The target was phytoene synthase, with this sequence: MASSELEPKSEDVRLACAFIPDVERRGGVLALFALLETLRDIPERVTEPLMGEIRLRWWYEAFEAIGQGRTPHYHPLTELFQRLIPQYDLPVATFLTMVEAQMPLLDKGPMLLRQALDVLGGEEAVWRLSAQILAAATETAQGLPCARLFGLLQLQRAGRLKAEEFGDTELAHVLKEMRADVKLLPTPLAPLALPAVAALGRRRGFGPLRLRFSLLWTYLTGRI

The starting minibinder had this sequence: MSPRFRFLLERYGAASLVRFYRMYQEYMRTGESEYAYAFEYFRRRFPELHPVFDALVAEYDRR

Co-folded model of the target and the binder:
Amino acid sequence: MASSELEPKSEDVRLACAFIPDVERRGGVLALFALLETLRDIPERVTEPLMGEIRLRWWYEAFEAIGQGRTPHYHPLTELFQRLIPQYDLPVATFLTMVEAQMPLLDKGPMLLRQALDVLGGEEAVWRLSAQILAAATETAQGLPCARLFGLLQLQRAGRLKAEEFGDTELAHVLKEMRADVKLLPTPLAPLALPAVAALGRRRGFGPLRLRFSLLWTYLTGRI
Amino acid sequence: MSPRFRFLLERYGAASLVRFYRMYQEYMRTGESEYAYAFEYFRRRFPELHPVFDALVAEYDRR
Repeated sequence: MASSELEPKSEDVRLACAFIPDVERRGGVLALFALLETLRDIPERVTEPLMGEIRLRWWYEAFEAIGQGRTPHYHPLTELFQRLIPQYDLPVATFLTMVEAQMPLLDKGPMLLRQALDVLGGEEAVWRLSAQILAAATETAQGLPCARLFGLLQLQRAGRLKAEEFGDTELAHVLKEMRADVKLLPTPLAPLALPAVAALGRRRGFGPLRLRFSLLWTYLTGRI
Repeated sequence: MSPRFRFLLERYGAASLVRFYRMYQEYMRTGESEYAYAFEYFRRRFPELHPVFDALVAEYDRR
């Protein structure tokens, strides 16, 4: 079934998105996370960086085609986004930014924090597009602190961001910004906090029940 | 030298480009690769680069 290509492999992200009540909007947000995973996996899996650049260029051209009203390169995700982009008035430029943000990852190895923040353009694109799907919130900064914490924790888990660049002090700072943002999220956007809450719980060693409780707690209260 | 090839050489280095092109040549010989779509894209979109890659591999093999 093609649904596995339209949903992220991350069980935590799927669990977080289950808090989105509308089935169609949930599917769109899941597809955005699946797209980011697909793009992020390219630099991680290729043996030669030119191979990765060619794959990323393929995706870039696919979204360019959609923006120009042309038939994109076929993939289940490109077929889906050909429908979702006009349905939710999603800016194609944000998809192009998501693809471009993966290019620095072709230079394997640990990154400086500043370089990692540039790669987070991918996560920020997912959060901006998700806010448009969930609540028609165009160009909002709401939820972006969640995108940043999520992205930094994912890069650190992948070995791309060492403790010297992102340790407890830096985490505390990003978390403070996230707490302030989440407290003010409107109800339709509350699920956007939950992937970051899950990533934080994983860093803290939470087991499955404690993780699920943390998601429910933040969803209901706006508190982390 | 093609400006596109010079860019690739400066960015990735000769060794990496040679390894990529040898994988591509193997794909063209066997018809099978987990990277088939990328190789087909390379074949169709960058035909001007193939002779330059051939020359690069030949130079690299003499070392």

All the structures and binding outcomes described here were predicted by computation, and none was measured.

Round 1 combined Ser16Asn and Met23Phe in helix 2 of the binder, and the variant was predicted to perform worse against the target than the starting design. A small hydroxyl side chain became a longer amide, and a flexible methionine became a rigid ring. Neither design had a reliable placement on the target, so contacts could not explain the loss. The starting design remained the current lead.

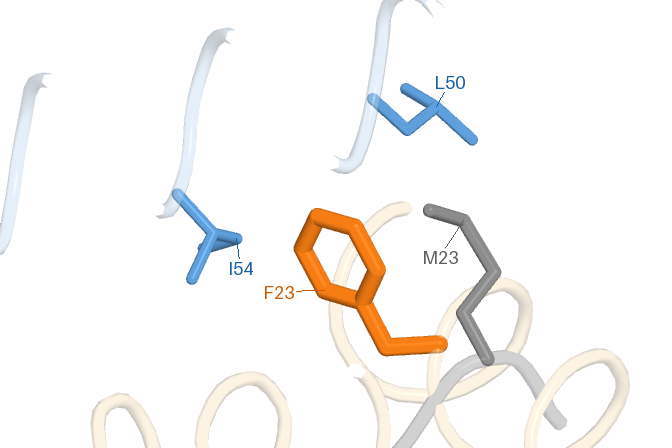
Met23Phe is shown near target Leu50 and Ile54, with the old binder laid onto the new pose, the old side chain gray, the new one orange and the target residues blue. Only one of the repeated predictions is pictured each time, with dashes for its possible hydrogen bonds; some don't hold up in repeat predictions, and the text doesn't count them.

Round 2 made Tyr35Phe in a binder loop, with Tyr37Glu and Phe39Leu in helix 3, and the complex was expected to be less stable than that of the current lead. Together these mutations removed a hydroxyl from the loop, took two rings from the helix and added a negative charge. The binder's position was uncertain before and after, and no single mutation could be blamed.

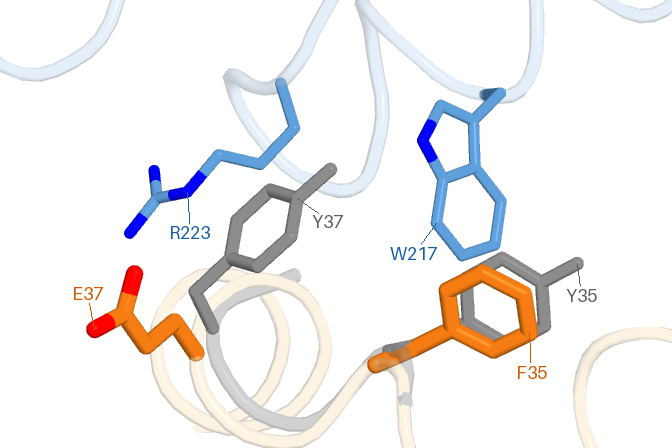
Tyr35Phe and Tyr37Glu appear with target Trp217 and Arg223, the old binder overlaid on the new pose.

In round 3, Leu8Gly in helix 1, Arg19His in helix 2 and Tyr37Glu in helix 3 together reduced predicted binding. Glycine offers no side chain for packing and tends to loosen a helix, while the other two mutations made the binder's net charge more negative. Either effect might have mattered, but there was no dependable interface to check them against.

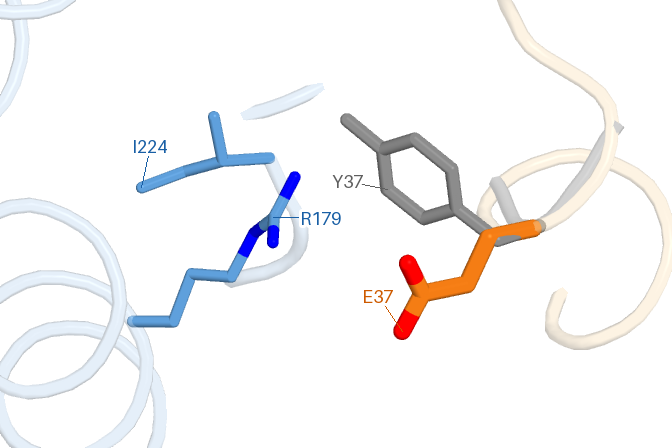
Tyr37Glu is drawn with target Arg179 and Ile224, the old binder superimposed on the new pose.

Round 4 tested Tyr41Asn alone, and this variant fared worse than the current lead in the prediction. A broad aromatic side chain in helix 3 gave way to a small polar one that is less comfortable in helices. The ring may therefore have been useful for packing or for the fold, although no trustworthy contacts showed which.

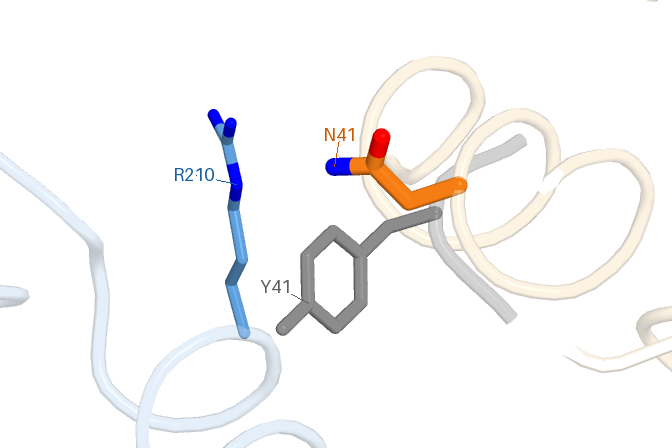
Tyr41Asn is shown beside target Arg210, with the old binder laid onto the new pose.

With Phe20Met in round 5, the modelled complex became less stable. Methionine kept this helix 2 position hydrophobic, but replaced a flat ring with a slimmer, more mobile chain. The binding geometry remained unresolved, so the result only suggested that being nonpolar was not enough here.

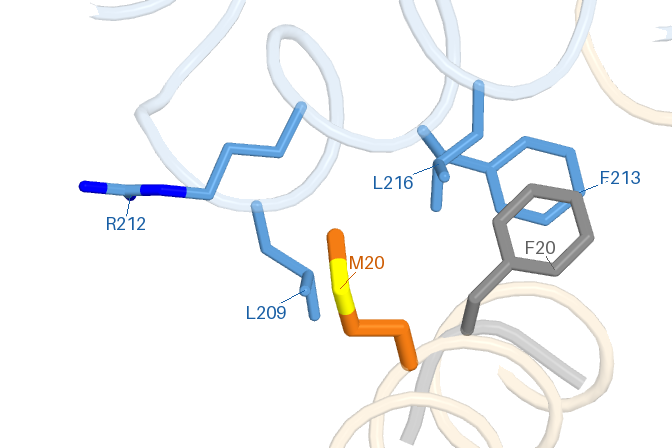
Phe20Met appears among target Leu209, Arg212, Phe213 and Leu216, the old binder overlaid on the new pose.

Round 6 brought Ser16Asp in helix 2, Phe46Tyr in a loop and Phe53Gln in helix 4, and their net effect was to lower predicted binding. All three made the binder more polar, by adding a charge, adding a hydroxyl or exchanging a ring for an amide. Lost hydrophobic packing was a plausible cause, but neither model placed the binder firmly enough to tell.

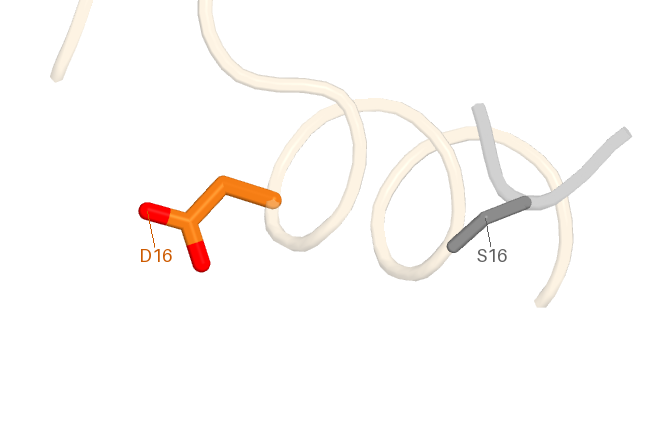
Ser16Asp is shown with the old binder laid onto the new pose and no target residue near enough to draw.

The round 7 variant, carrying Leu17Tyr and Phe20Arg, was predicted to do worse than the current lead. These binder positions lay about a turn apart on helix 2, where leucine and phenylalanine could form a continuous nonpolar patch. A bulkier tyrosine and a charged arginine may have disrupted it, an inference from chemistry alone.

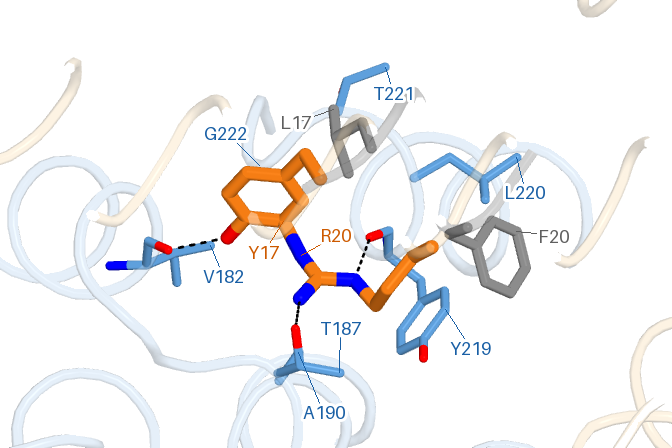
Leu17Tyr and Phe20Arg appear with target residues including Val182, Tyr219 and Leu220, the old binder overlaid on the new pose.

When the binder acquired Phe20Leu in round 8, the complex was expected to lose stability. Leucine is hydrophobic and well suited to helices, so neither polarity nor poor helix formation was a likely cause. As with methionine, the size or shape of the ring seemed to be missed, though the placement was too uncertain to say where.

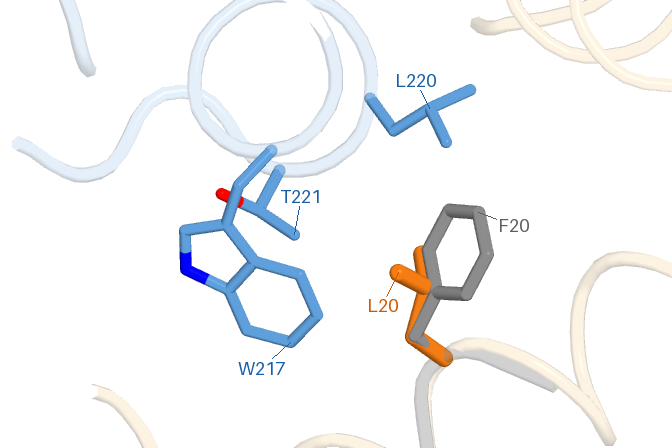
Phe20Leu is drawn with target Trp217, Leu220 and Thr221, the old binder superimposed on the new pose.

Round 9 paired Tyr12Val in helix 1 with Phe42Leu in helix 3, which weakened computed binding. Both mutations exchanged an aromatic side chain for a smaller aliphatic one, and valine also branches close to the backbone, which helices tolerate less well. No reliable contacts were available, and the two effects could not be separated.

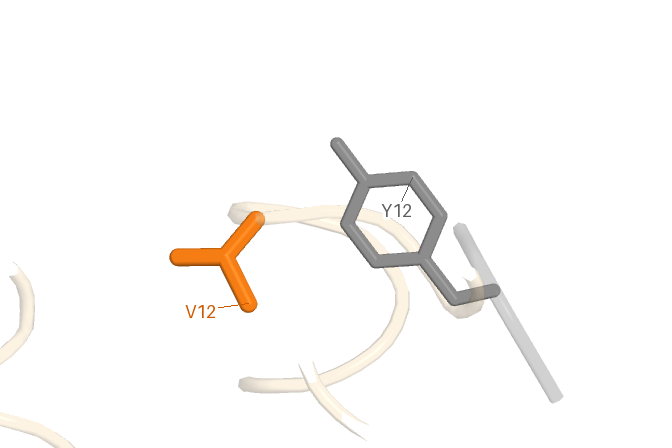
Tyr12Val is shown with the old binder overlaid on the new pose and no target residue within drawing range.

In round 10, the variant with Tyr12Trp, Phe42Tyr and Phe46Asp fell behind the current lead in predicted performance. Binder positions 12 and 42 stayed aromatic this time but grew, while the loop residue at 46 lost its ring and became charged. With three changes and no settled interface, this did not show that the larger aromatics were themselves harmful.

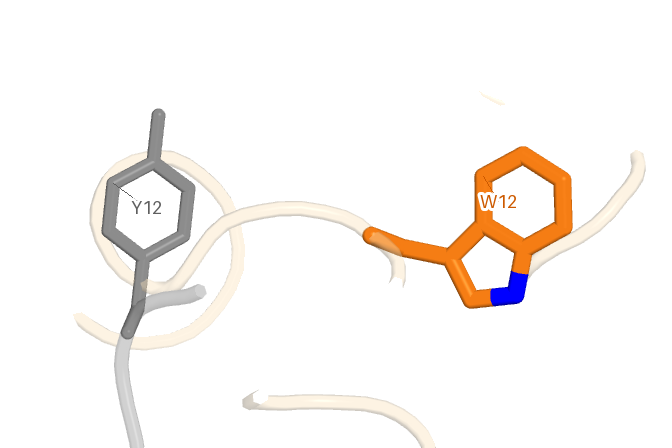
Tyr12Trp appears with the old binder laid onto the new pose, without any target residue close enough to include.

Given Phe20Pro in round 11, the complex was predicted to be less stable. Proline lacks the backbone amide hydrogen that a helix uses for hydrogen bonding, so it may have distorted helix 2 as well as removing the aromatic ring. The uncertain poses added nothing to that explanation.

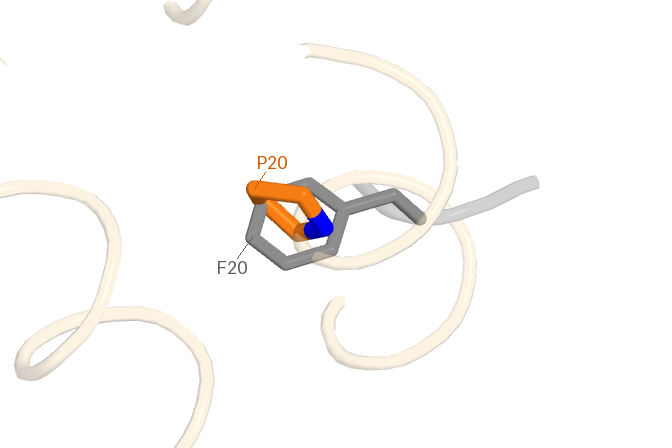
Phe20Pro is shown with the old binder superimposed on the new pose and no target residue near enough to draw.

Round 12 introduced Tyr12Glu and Ser16Leu, and the pair reduced modelled binding. The first put a carboxylate in place of a ring in helix 1, and the second put a hydrocarbon in place of a hydroxyl in helix 2. This roughly reversed the local pattern of polar and nonpolar surface, but the loss could not be traced to particular contacts.

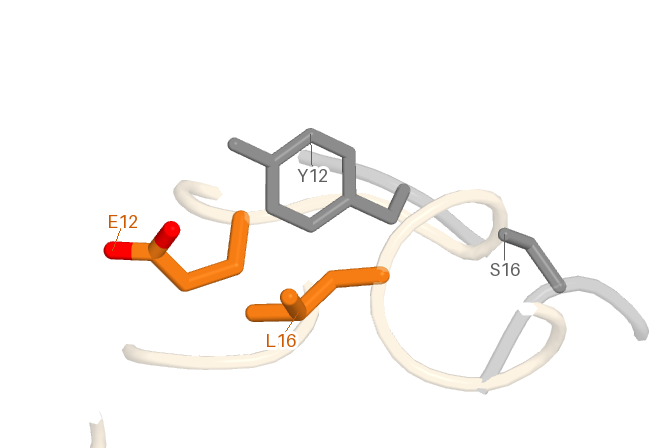
Tyr12Glu and Ser16Leu appear with the old binder overlaid on the new pose and no target residue within drawing range.

The Phe20Glu variant of round 13 was predicted to perform worse than the current lead, which was still the starting design. Again there was no dependable pose. However, methionine, leucine, proline and glutamate had now each lost as single mutations at binder position 20, which suggested a preference for a large, flat, nonpolar side chain.

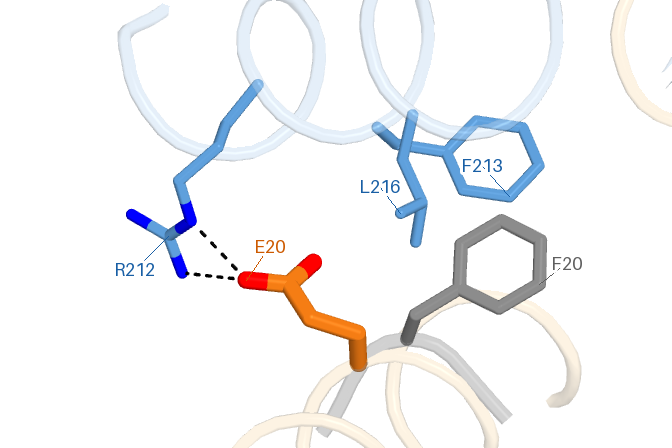
Phe20Glu is drawn with target Arg212, Phe213 and Leu216, the old binder laid onto the new pose.

With Phe7Tyr in round 14, the complex was predicted to be more stable, and this variant became the current lead. The mutation added just a hydroxyl to a ring in helix 1, yet the binder now took a well-defined position on the target. Tyr7 only grazed target Glu53 and Met103. A hydroxyl may suit the neighbourhood of a carboxylate better than a bare ring edge does, but such light contacts did not fully explain the gain.

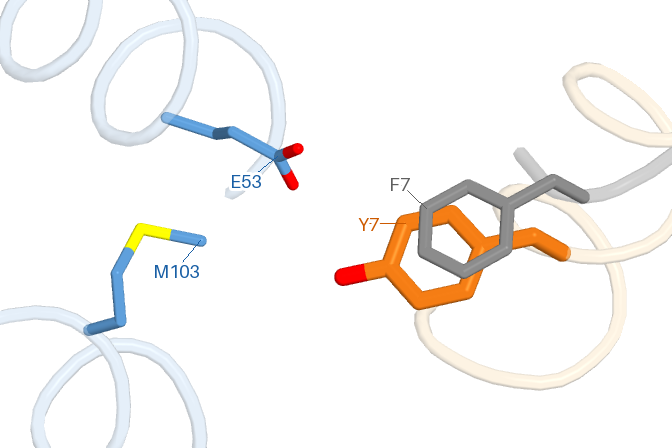
Phe7Tyr is shown with target Glu53 and Met103.

Round 15 added Leu8Phe, Tyr37Glu and Tyr41Phe to that design, and together they greatly boosted predicted binding. All three were carried forward with Tyr7 in the current lead. In helix 1, Phe8 rested against target Leu50, as the leucine had. In helix 3, Tyr37 had only brushed target Trp58, whereas Glu37 packed against it. Glutamate can do this because it has nonpolar methylene groups beneath its charged tip.

Binder Tyr41 had lain against target Ile54, Arg57 and Glu61, and had formed a hydrogen bond to Glu61. Phe41 gave up that bond and nestled against Arg57, Trp58, Glu61 and His73. Elsewhere, the binder's unchanged Phe53 gained contact with target Leu50. Better overall packing seemed to outweigh the lost hydrogen bond, but no mutation could be credited alone. Tyr37Glu had also been part of the losing variants in rounds 2 and 3, so its own contribution remained open.

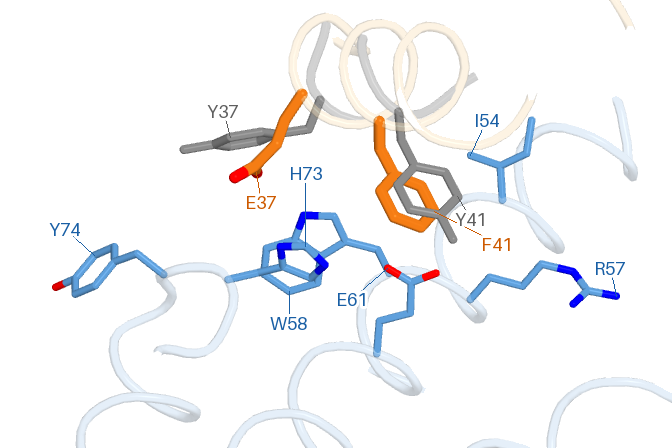
Tyr41Phe and Tyr37Glu appear with target Ile54, Arg57, Trp58, Glu61, His73 and Tyr74.

In round 16, the variant with Arg11Lys and Arg19Lys was predicted to perform far worse than the current lead, and it was set aside. Arg11 in helix 1 had made a hydrogen bond to the backbone of target Met103 and a salt bridge with target Asp107. Lys11 lost both and paired with target Glu53 instead. In helix 2, Arg19 had both packed against target Glu48 and formed a salt bridge with it, while Lys19 kept only the packing.

Both mutations preserved the positive charge, so the difference probably lay in geometry. Arginine reaches slightly farther than lysine, and its flat guanidinium group can donate hydrogen bonds to partners spread over a wider area. The round did not reveal which arginine mattered more.

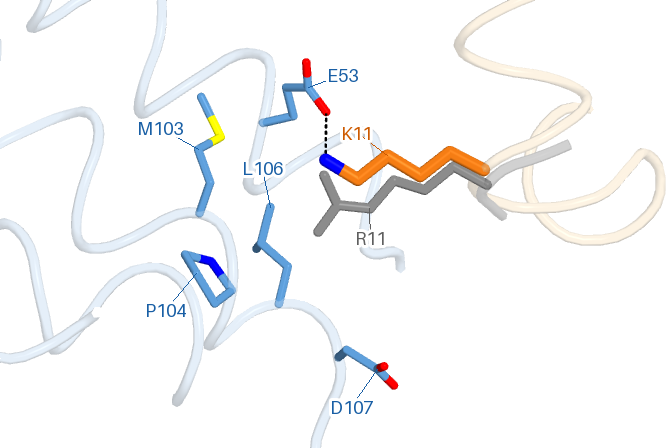
Arg11Lys is drawn with target Glu53, Met103, Pro104, Leu106 and Asp107.

When the current lead received Arg19Lys and Phe20Gly in round 17, the complex was expected to be far less stable, and neither mutation was kept. Beforehand, binder Arg19 had held its salt bridge with target Glu48, and Phe20 had covered target Leu50, Met51 and Ile54. Afterwards, the binder could no longer be placed reliably. Glycine left nothing to cover that hydrophobic patch and may also have loosened helix 2. This reading fitted the earlier losses at position 20, although Arg19Lys, present in both steep declines, could have shared the blame.

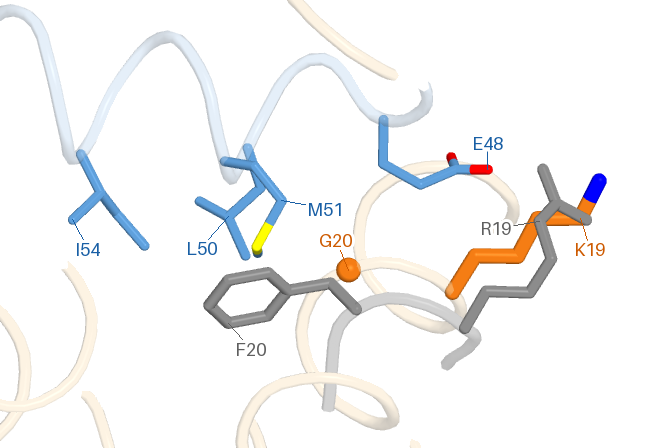
Phe20Gly and Arg19Lys are shown with target Glu48, Leu50, Met51 and Ile54.

Round 18 combined Arg4Glu and Asp54Glu, which improved predicted binding, and both joined the current lead. Arg4 in helix 1 had put a positive charge close to target Arg57, and Glu4 replaced that like-charge pairing with a salt bridge. Binder Phe8 also gained packing against Arg57. The binder's position 54, in helix 4, had no persistent contact with the target as either aspartate or glutamate. The charge reversal was thus the likelier explanation, though it was never tested alone.

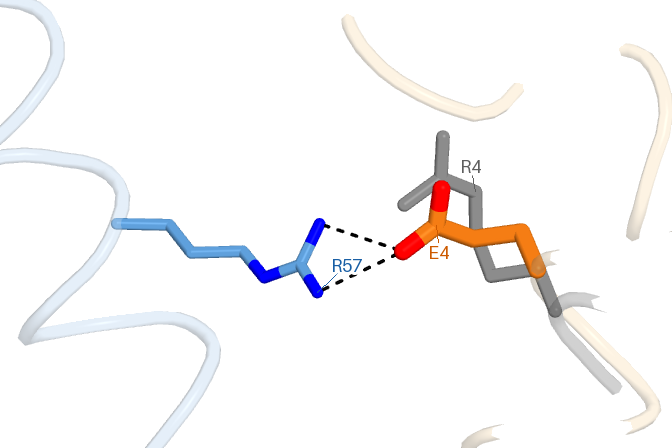
Arg4Glu is shown with target Arg57.

The round 18 design was the best overall, and was predicted to bind far better than the starting design. It carried Arg4Glu, Phe7Tyr, Leu8Phe, Tyr37Glu, Tyr41Phe and Asp54Glu.

Its sequence was: MSPEFRYFLERYGAASLVRFYRMYQEYMRTGESEYAEAFEFFRRRFPELHPVFEALVAEYDRR

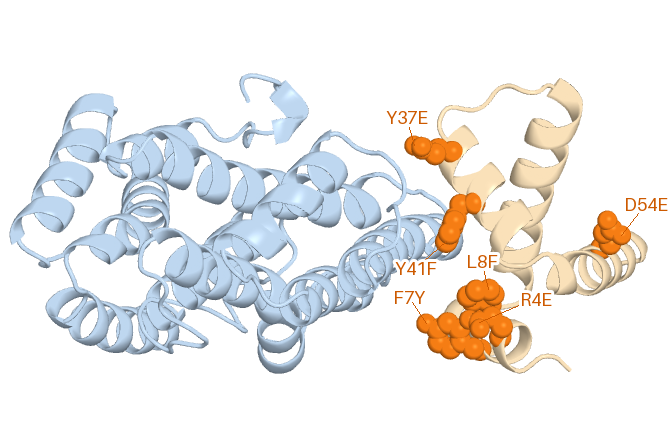
The whole final complex is shown with the target pale blue, the binder pale orange and the side chains that differ from the start as orange spheres.

Taken together, the predictions favored a binder that covered the target's helical patch of Leu50, Met51 and Ile54 with large hydrophobic side chains, mostly aromatic. Binder Phe20 spanned this patch and had the clearest support, since every single replacement tried there did worse. Around it, binder Phe8, Tyr12, Leu17 and Phe53 met target Leu50, binder Tyr35 and Phe39 met Met51, and binder Phe42 and Phe46 met Ile54. A ring was also favored at binder position 41, where phenylalanine extended the packing from target Ile54 to Arg57, Trp58, Glu61 and His73, with binder Glu37 against Trp58 and Ala38 against Arg55.

Around that core, the predictions favored polar side chains matched to the target's charges. Hydroxyl-bearing Tyr7 and Tyr12 on the binder formed hydrogen bonds with target Glu53, as Ser16 did with target Glu48. Arginines at binder positions 11 and 19 paired with target Asp107 and Glu48 respectively, and Arg11 also reached the backbone of Met103. An acidic residue at position 4 suited target Arg57.

The predictions argued against shrinking or charging the binder's aromatic core, putting glycine or proline into its helices, and exchanging both interface arginines for lysine. They also appeared to disfavor positive charge beside target Arg57. Binder Arg45 still sat near that residue in the final design, and the effect of replacing it was not tested.